A tyrosine on a loop, offering a broad aromatic face beside a helix rich in charged side chains, was the most distinctive residue of this binding site. It belonged to the target, the flavodoxin-like domain of rat methionine synthase reductase. All structures and binding effects described here were inferred by computation, not observed in experiments.

Target sequence: FLLLYATQRGQAKAIAEEISEQALSHGFSADLHCVSESEKYDLKTETGPLVMVVSTTGTGDPPDTARKFVKEIHNKTLPTDFFAHLWYGLLGLGDSEYTYFCNGGKVIDKRLQELGAQHFYDTGHADDCVGLELVVEPWIDGLW

Starting minibinder, 92 residues: GKELERKAEKLIEEFFRNLFYIEDEEGLEVIRELLEKGIKAVVEEGNEEKALNLKDEYIKRLKEEHNFPKSYLEIIEELYEAFVKKVVKLAQ

The predicted pose of the binder on its target:
């Protein structure tokens, strides 16, 4: 399966690496990339499931590495069936002390669904204010 | 005062940074009008409920007059609710 992360400080990357490690023990092989490495994946032709781990900056926007990806999927000319082939799970990271909690992940999640993508698993929202692991660990455990 | 005005303007700036993918300048101006009226309702009238209710008219305008996709409107609505809550806290 394809595994993408968008990180500002490395937390989303570390979580994605943990997912990749656990995938092996459950009989899966993750194709792990940063979302900015757009030459290494193509969601339009992806045949397997997508898993994303997306952090949120202090101002509520996606990490810098995801800005191009976000702009591309928000092109208003895209048809509503553009990603109809795509099944995905998304884990959003945020901090409830900031005004716009987990918006980095939410922006991507709502747009992918609008373009026809479907969840195979419920979206997670982890809160750094109280401890990311409180959501991250059960979310990863249920992924399989 | 001036401190509250500076904090409110910073919140407006941060709100628009979250909308970096929206290129419709007229639609963005509609959103700015919403934010300014929301601040007024909270700060000058003490009415958080009025501020929250403003979004319905503006969301309709963005959908009907500016062809904003549903995903844009849902994000704007969620951001606006968080924005109003923060303005209420600043006004205390």
């Amino acid at each position: 399966f394809l595994l993408l992360y968008a990180t500002q400080r490395g937390q989303a990357k570390a979580i994605a690496e943990e997912i990749s490690e656990q995938a092996l023990s459950h009989g899966f092989s993750a194709d792990l990339h940063c979302v900015s490495e757009s030459e290494k994946y193509d969601l339009k032709t992806e045949t397997g499931p997508l898993v994303m781990v997306v952090s949120t900056t202090g101002t509520g926007d996606p990490p810098d590495t995801a800005r191009k990806f976000v702009k591309e999927i928000h092109n208003k000319t895209l048809p509503t069936d553009f990603f109809a082939h795509l099944w995905y799970g998304l884990l959003g990271l945020g901090d409830s002390e900031y005004t716009y909690f987990c918006n980095g992940g939410k922006v991507i999640d709502k747009r992918l669904q609008e373009l026809g993508a479907q969840h195979f698993y419920d979206t997670g929202h982890a809160d750094d204010c109280v401890g990311l692991e409180l959501v991250v660990e059960p979310w990863i455990d249920g992924l399989w | 005062g001036k401190e509250l005005e500076r904090k409110a303007e910073k919140l407006i700036e941060e709100f628009f940074r979250n909308l970096f993918y929206i290129e419709d300048e007229e639609g963005l101006e509609v959103i700015r009008e919403l934010l300014e009226k929301g601040i007024k309702a909270v700060v000058e009238e003490g009415n958080e409920e009025k501020a929250l209710n403003l979004k319905d008219e503006y969301i309709k305008r963005l959908k009907e007059e500016h062809n904003f996709p549903k995903s844009y409107l849902e994000i704007i609505e969620e951001l606006y609710e968080a924005f109003v809550k923060k303005v209420v806290k600043l006004a205390q």

The binder's first helix lay against the target loop holding Thr59, Gly60 and Asp61, while its fourth helix ran from target Tyr100 past Lys106 and Lys110 to Glu114. Each mutation was made in the working design, meaning the best binder so far, and judged against it.

## Mutant 1: Phe20Gly

Phe20Gly, in the loop after the first helix, ranked far lower and was discarded. The phenylalanine had rested against target Pro62, Arg67, Val70 and Lys71; with glycine, the binder could not be placed reliably. Removing the ring and loosening the backbone probably cost the loop an anchor.

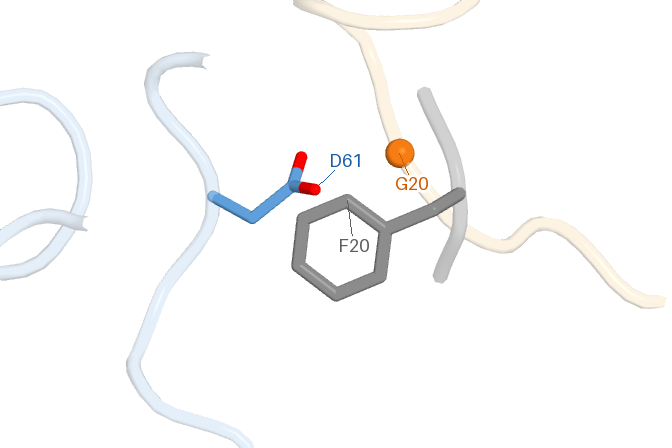
Phe20Gly near target Asp61, with the old binder laid onto the new pose; in close-ups the old side chain is gray, the new one orange and target residues blue. The close-ups each come from a single predicted structure, whose polar contacts are dashed; only those that persist from model to model count as bonds in the text.

## Mutant 2: Phe16Met

Phe16Met, in the first helix, gave a better predicted binder and was carried forward. Neither side chain touched the target consistently, so the contacts did not explain the gain.

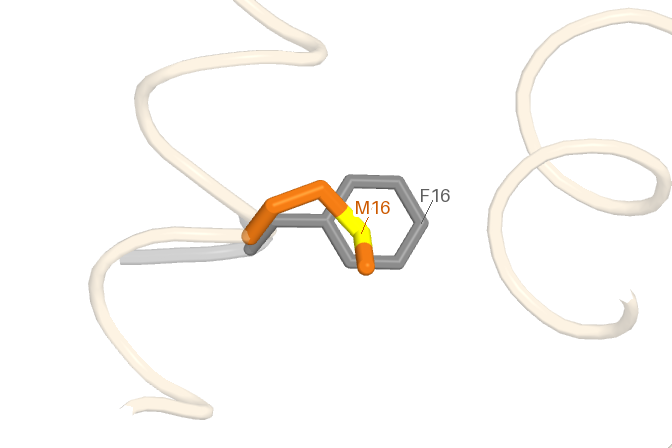
Phe16Met, with no target residue close enough to draw.

## Mutant 3: Ser71Gln

With Ser71Gln, near the start of the fourth helix, the modelled interaction became much weaker. Serine had nestled among target Lys110, Arg111 and Glu114, hydrogen bonding to Glu114 through both backbone and side chain. The mutant had no dependable binding pose, suggesting that glutamine was too long for this spot.

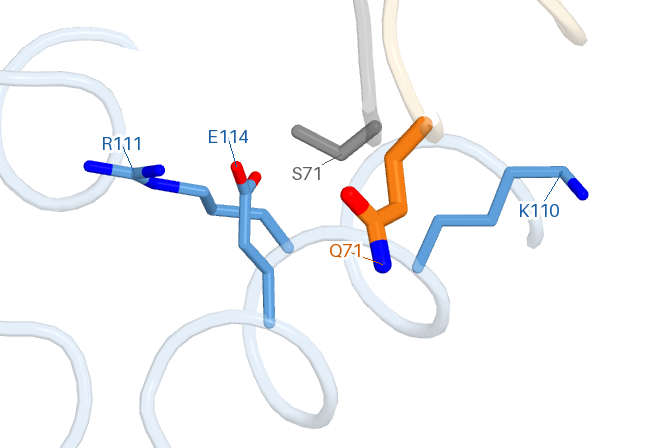
Ser71Gln beside target Lys110, Arg111 and Glu114.

## Mutant 4: Ser71His

Ser71His underperformed severely in silico. Serine's close fit against target Glu114 again gave way to an uncertain placement of the binder. Histidine can also hydrogen bond, so its bulk was the likelier problem, and serine stayed.

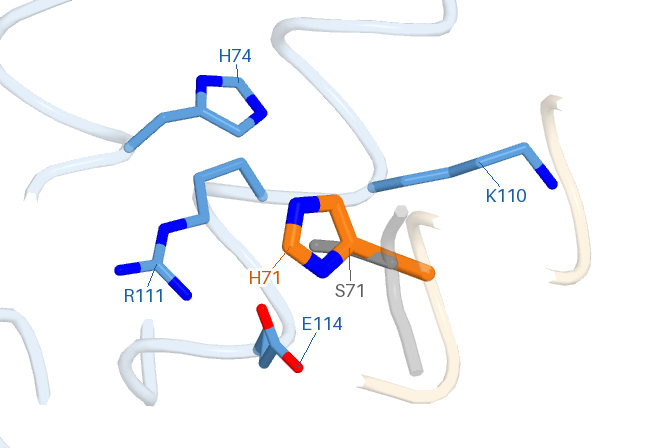
Ser71His among target His74, Lys110, Arg111 and Glu114.

## Mutant 5: Asn18Leu

Asn18Leu, in the first helix, ranked higher and joined Phe16Met in the working design. Asparagine had hydrogen bonded to target Asn103 and the backbone of Thr59 and Asp61. Leucine gave up those bonds, kept the packing against target Gly60 and Asp61, and reached Tyr100. An amide must shed water to bond at an interface, so nonpolar contact with the ring may have been the better bargain.

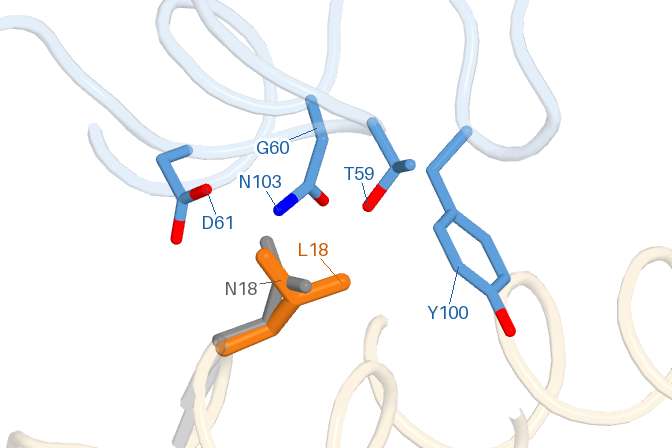
Asn18Leu with target Thr59, Gly60, Asp61, Tyr100 and Asn103.

## Mutant 6: Phe20Gln

Phe20Gln was computed to be unfavorable and was dropped. Glutamine only grazed target Arg67 and Lys71, losing the ring's contacts with Pro62 and Val70. New salt bridges from binder Glu23 and Asp24 to target Lys71 and Lys76, respectively, did not make up the difference. Like glycine, glutamine pointed to a need for nonpolar bulk here.

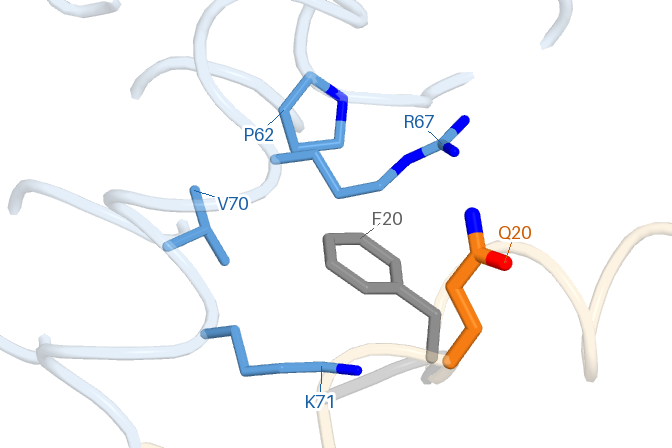
Phe20Gln facing target Pro62, Arg67, Val70 and Lys71.

## Mutant 7: Leu18Tyr

Leu18Tyr made a much poorer predicted binder, so leucine remained. Tyrosine kept leucine's partners and added packing and a hydrogen bond with target Thr59. Despite other gains nearby, binder Phe20 and Tyr21 lost target Lys71, and Tyr21 also lost target Val107. The larger ring may have improved its own contacts by displacing the neighboring binder loop.

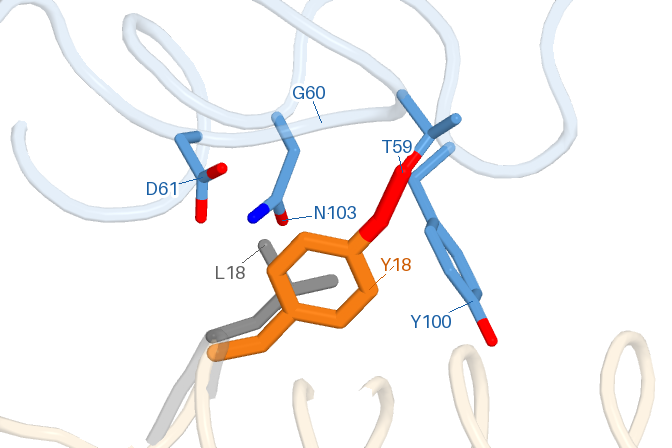
Leu18Tyr with target Thr59, Gly60, Asp61, Tyr100 and Asn103.

## Mutant 8: Glu74Asp

Glu74Asp, in the fourth helix, ranked about the same and was not adopted. The shorter acid still touched target Lys110, but both it and binder Glu78 lost their salt bridges to that lysine. These ion pairs apparently contributed little, as is common where water competes for the charges.

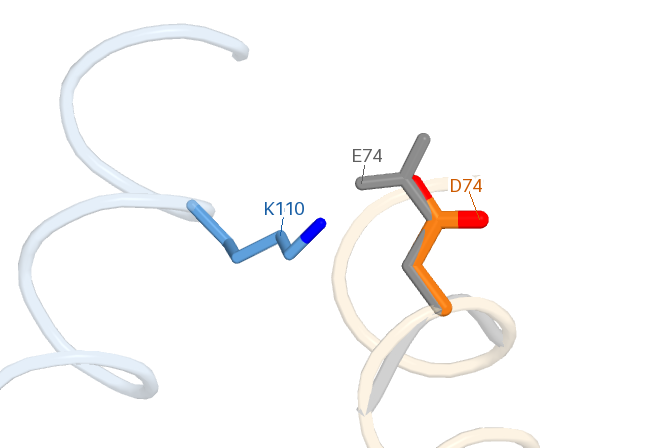
Glu74Asp next to target Lys110.

## Mutant 9: His66Tyr

His66Tyr, in the third helix, left the modelled interaction essentially unchanged, and histidine was retained. Both residues hydrogen bonded to target Lys76 through their backbone, which plausibly made the side chain's identity unimportant.

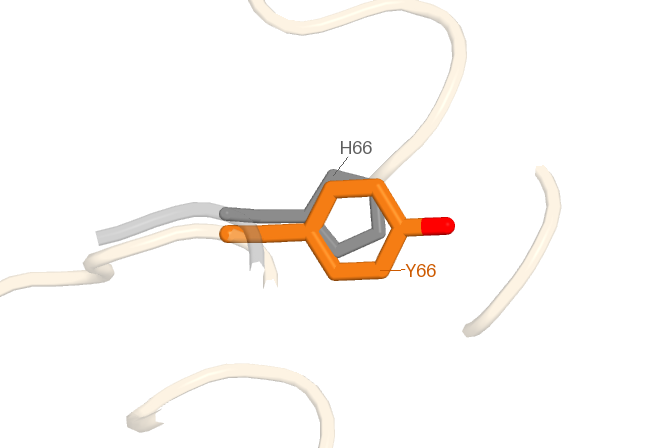
His66Tyr, with no target residue near enough to be shown.

## Mutant 10: Phe83Leu

Phe83Leu, farther along the fourth helix, was computed to be roughly neutral and was set aside. Either side chain merely brushed target Tyr100, so there was probably little at this edge of the interface to lose.

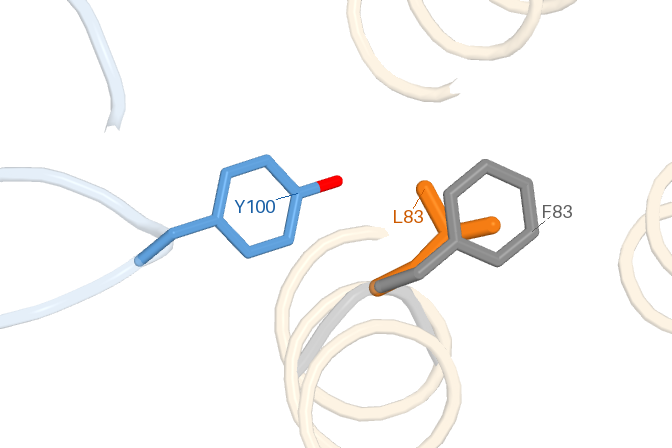
Phe83Leu near target Tyr100.

## Mutant 11: Tyr72Gln

Tyr72Gln, in the fourth helix, performed on a par with the working design in silico and did not replace it. Tyrosine had lain against target His74 and Lys76 and hydrogen bonded to the His74 backbone. Glutamine scarcely reached His74, and binder His66 and Pro69 also let go of target Lys76. This patch seemed to matter less than its contacts suggested.

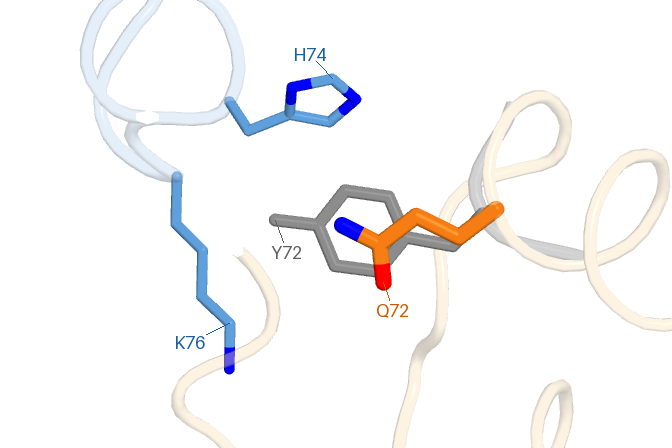
Tyr72Gln beside target His74 and Lys76.

## Mutant 12: Tyr21Ser

Tyr21Ser, in the loop after the first helix, weakened the modelled interaction and was rejected. Serine preserved contact with target Val70, Lys71 and His74 but fell short of Val107, while binder Ala82 lost target Thr99. The ring's value may have lain in spanning the two target helices that carried those valines.

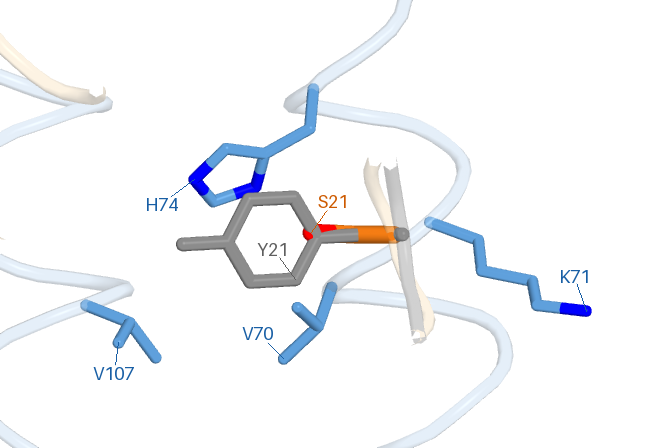
Tyr21Ser with target Val70, Lys71, His74 and Val107.

## Mutant 13: Ile75Gln

Ile75Gln, in the fourth helix, outperformed the working design in silico and was kept. Isoleucine had sat against target Lys106, Val107 and Lys110. Glutamine held on to Val107 and hydrogen bonded to Asn103 and Lys110, although binder Glu74 lost its salt bridge to that lysine. A short hydrocarbon stem with an amide tip probably suited this mixed surface, a valine flanked by polar groups.

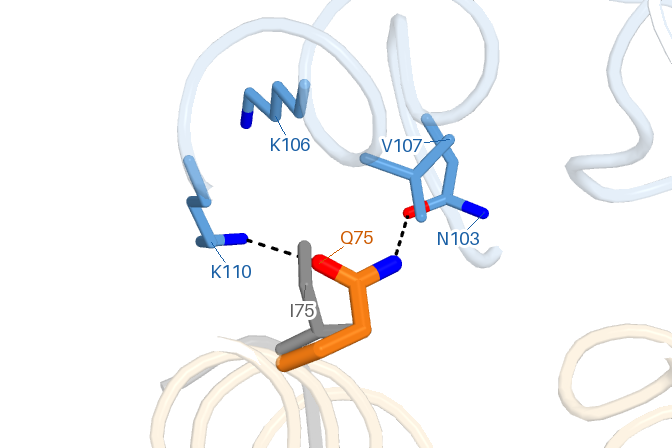
Ile75Gln among target Asn103, Lys106, Val107 and Lys110.

## Mutant 14: Tyr72Glu

Tyr72Glu ranked about level with the new working design, which stayed as it was. Glutamate touched target His74 but lost the backbone hydrogen bond and the contact with Lys76, despite its complementary charge. Binder His66 and Pro69 again parted from target Lys76, and binder Arg17 lost a salt bridge to target Asp61. As with glutamine, the tyrosine appeared dispensable.

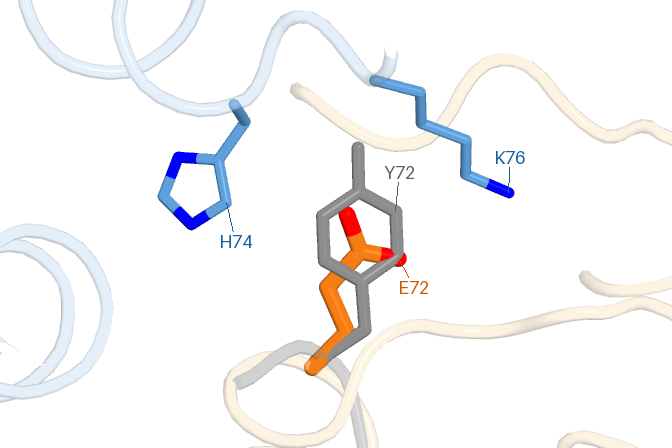
Tyr72Glu beside target His74 and Lys76.

## Mutant 15: Ser71His

Ser71His, now tried with Leu18 and Gln75 in the binder, was computed to be strongly unfavorable and was discarded. This time histidine found a pose, hydrogen bonding to target Arg111 and Glu114. However, serine's backbone bond to Glu114 and its contact with Lys110 disappeared, and binder Tyr21 lost target Val70. Once more, a larger residue seemed to keep the helix from seating closely.

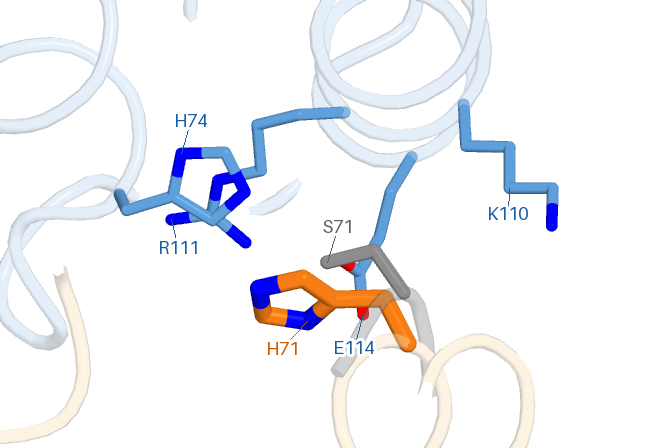
Ser71His with target His74, Lys110, Arg111 and Glu114.

## The resulting design

The best design carried Phe16Met, Asn18Leu and Ile75Gln. It ranked far higher than the starting binder, and its interface was predicted with confidence.

Final sequence: GKELERKAEKLIEEFMRLLFYIEDEEGLEVIRELLEKGIKAVVEEGNEEKALNLKDEYIKRLKEEHNFPKSYLEQIEELYEAFVKKVVKLAQ

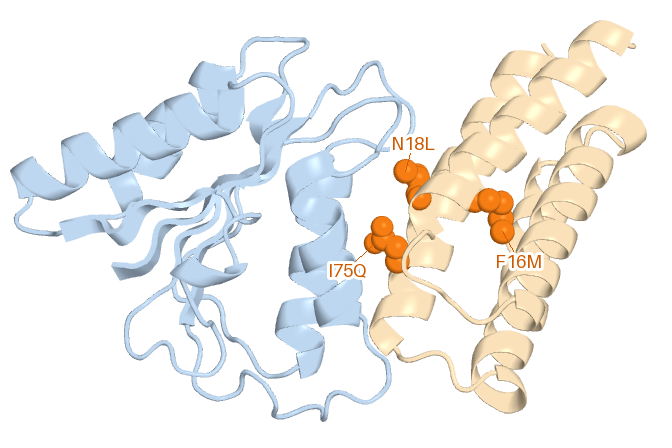
The whole final complex, with the target pale blue, the binder pale orange and side chains that differ from the start as orange spheres.

## What this target wanted

The predictions favored a nonpolar cluster at binder positions 18, 20 and 21. Leucine suited position 18, between target Gly60, Asp61 and Tyr100. Aromatic rings did best at 20, against target Pro62, Arg67 and Val70, and at 21, reaching target Val107. Methionine was preferred to phenylalanine at 16, for no reason visible in the contacts.

On the binder's fourth helix, the models favored a small serine at 71, bonded to target Glu114, and glutamine at 75, linking target Asn103 and Lys110. Binder positions 66, 72, 74 and 83 tolerated the substitutions tried.

The changes to avoid, by these predictions, were larger side chains at binder position 71, tyrosine at 18, and small or polar replacements for the rings at 20 and 21. Added hydrogen bonds were no guarantee of gain when the surrounding packing suffered.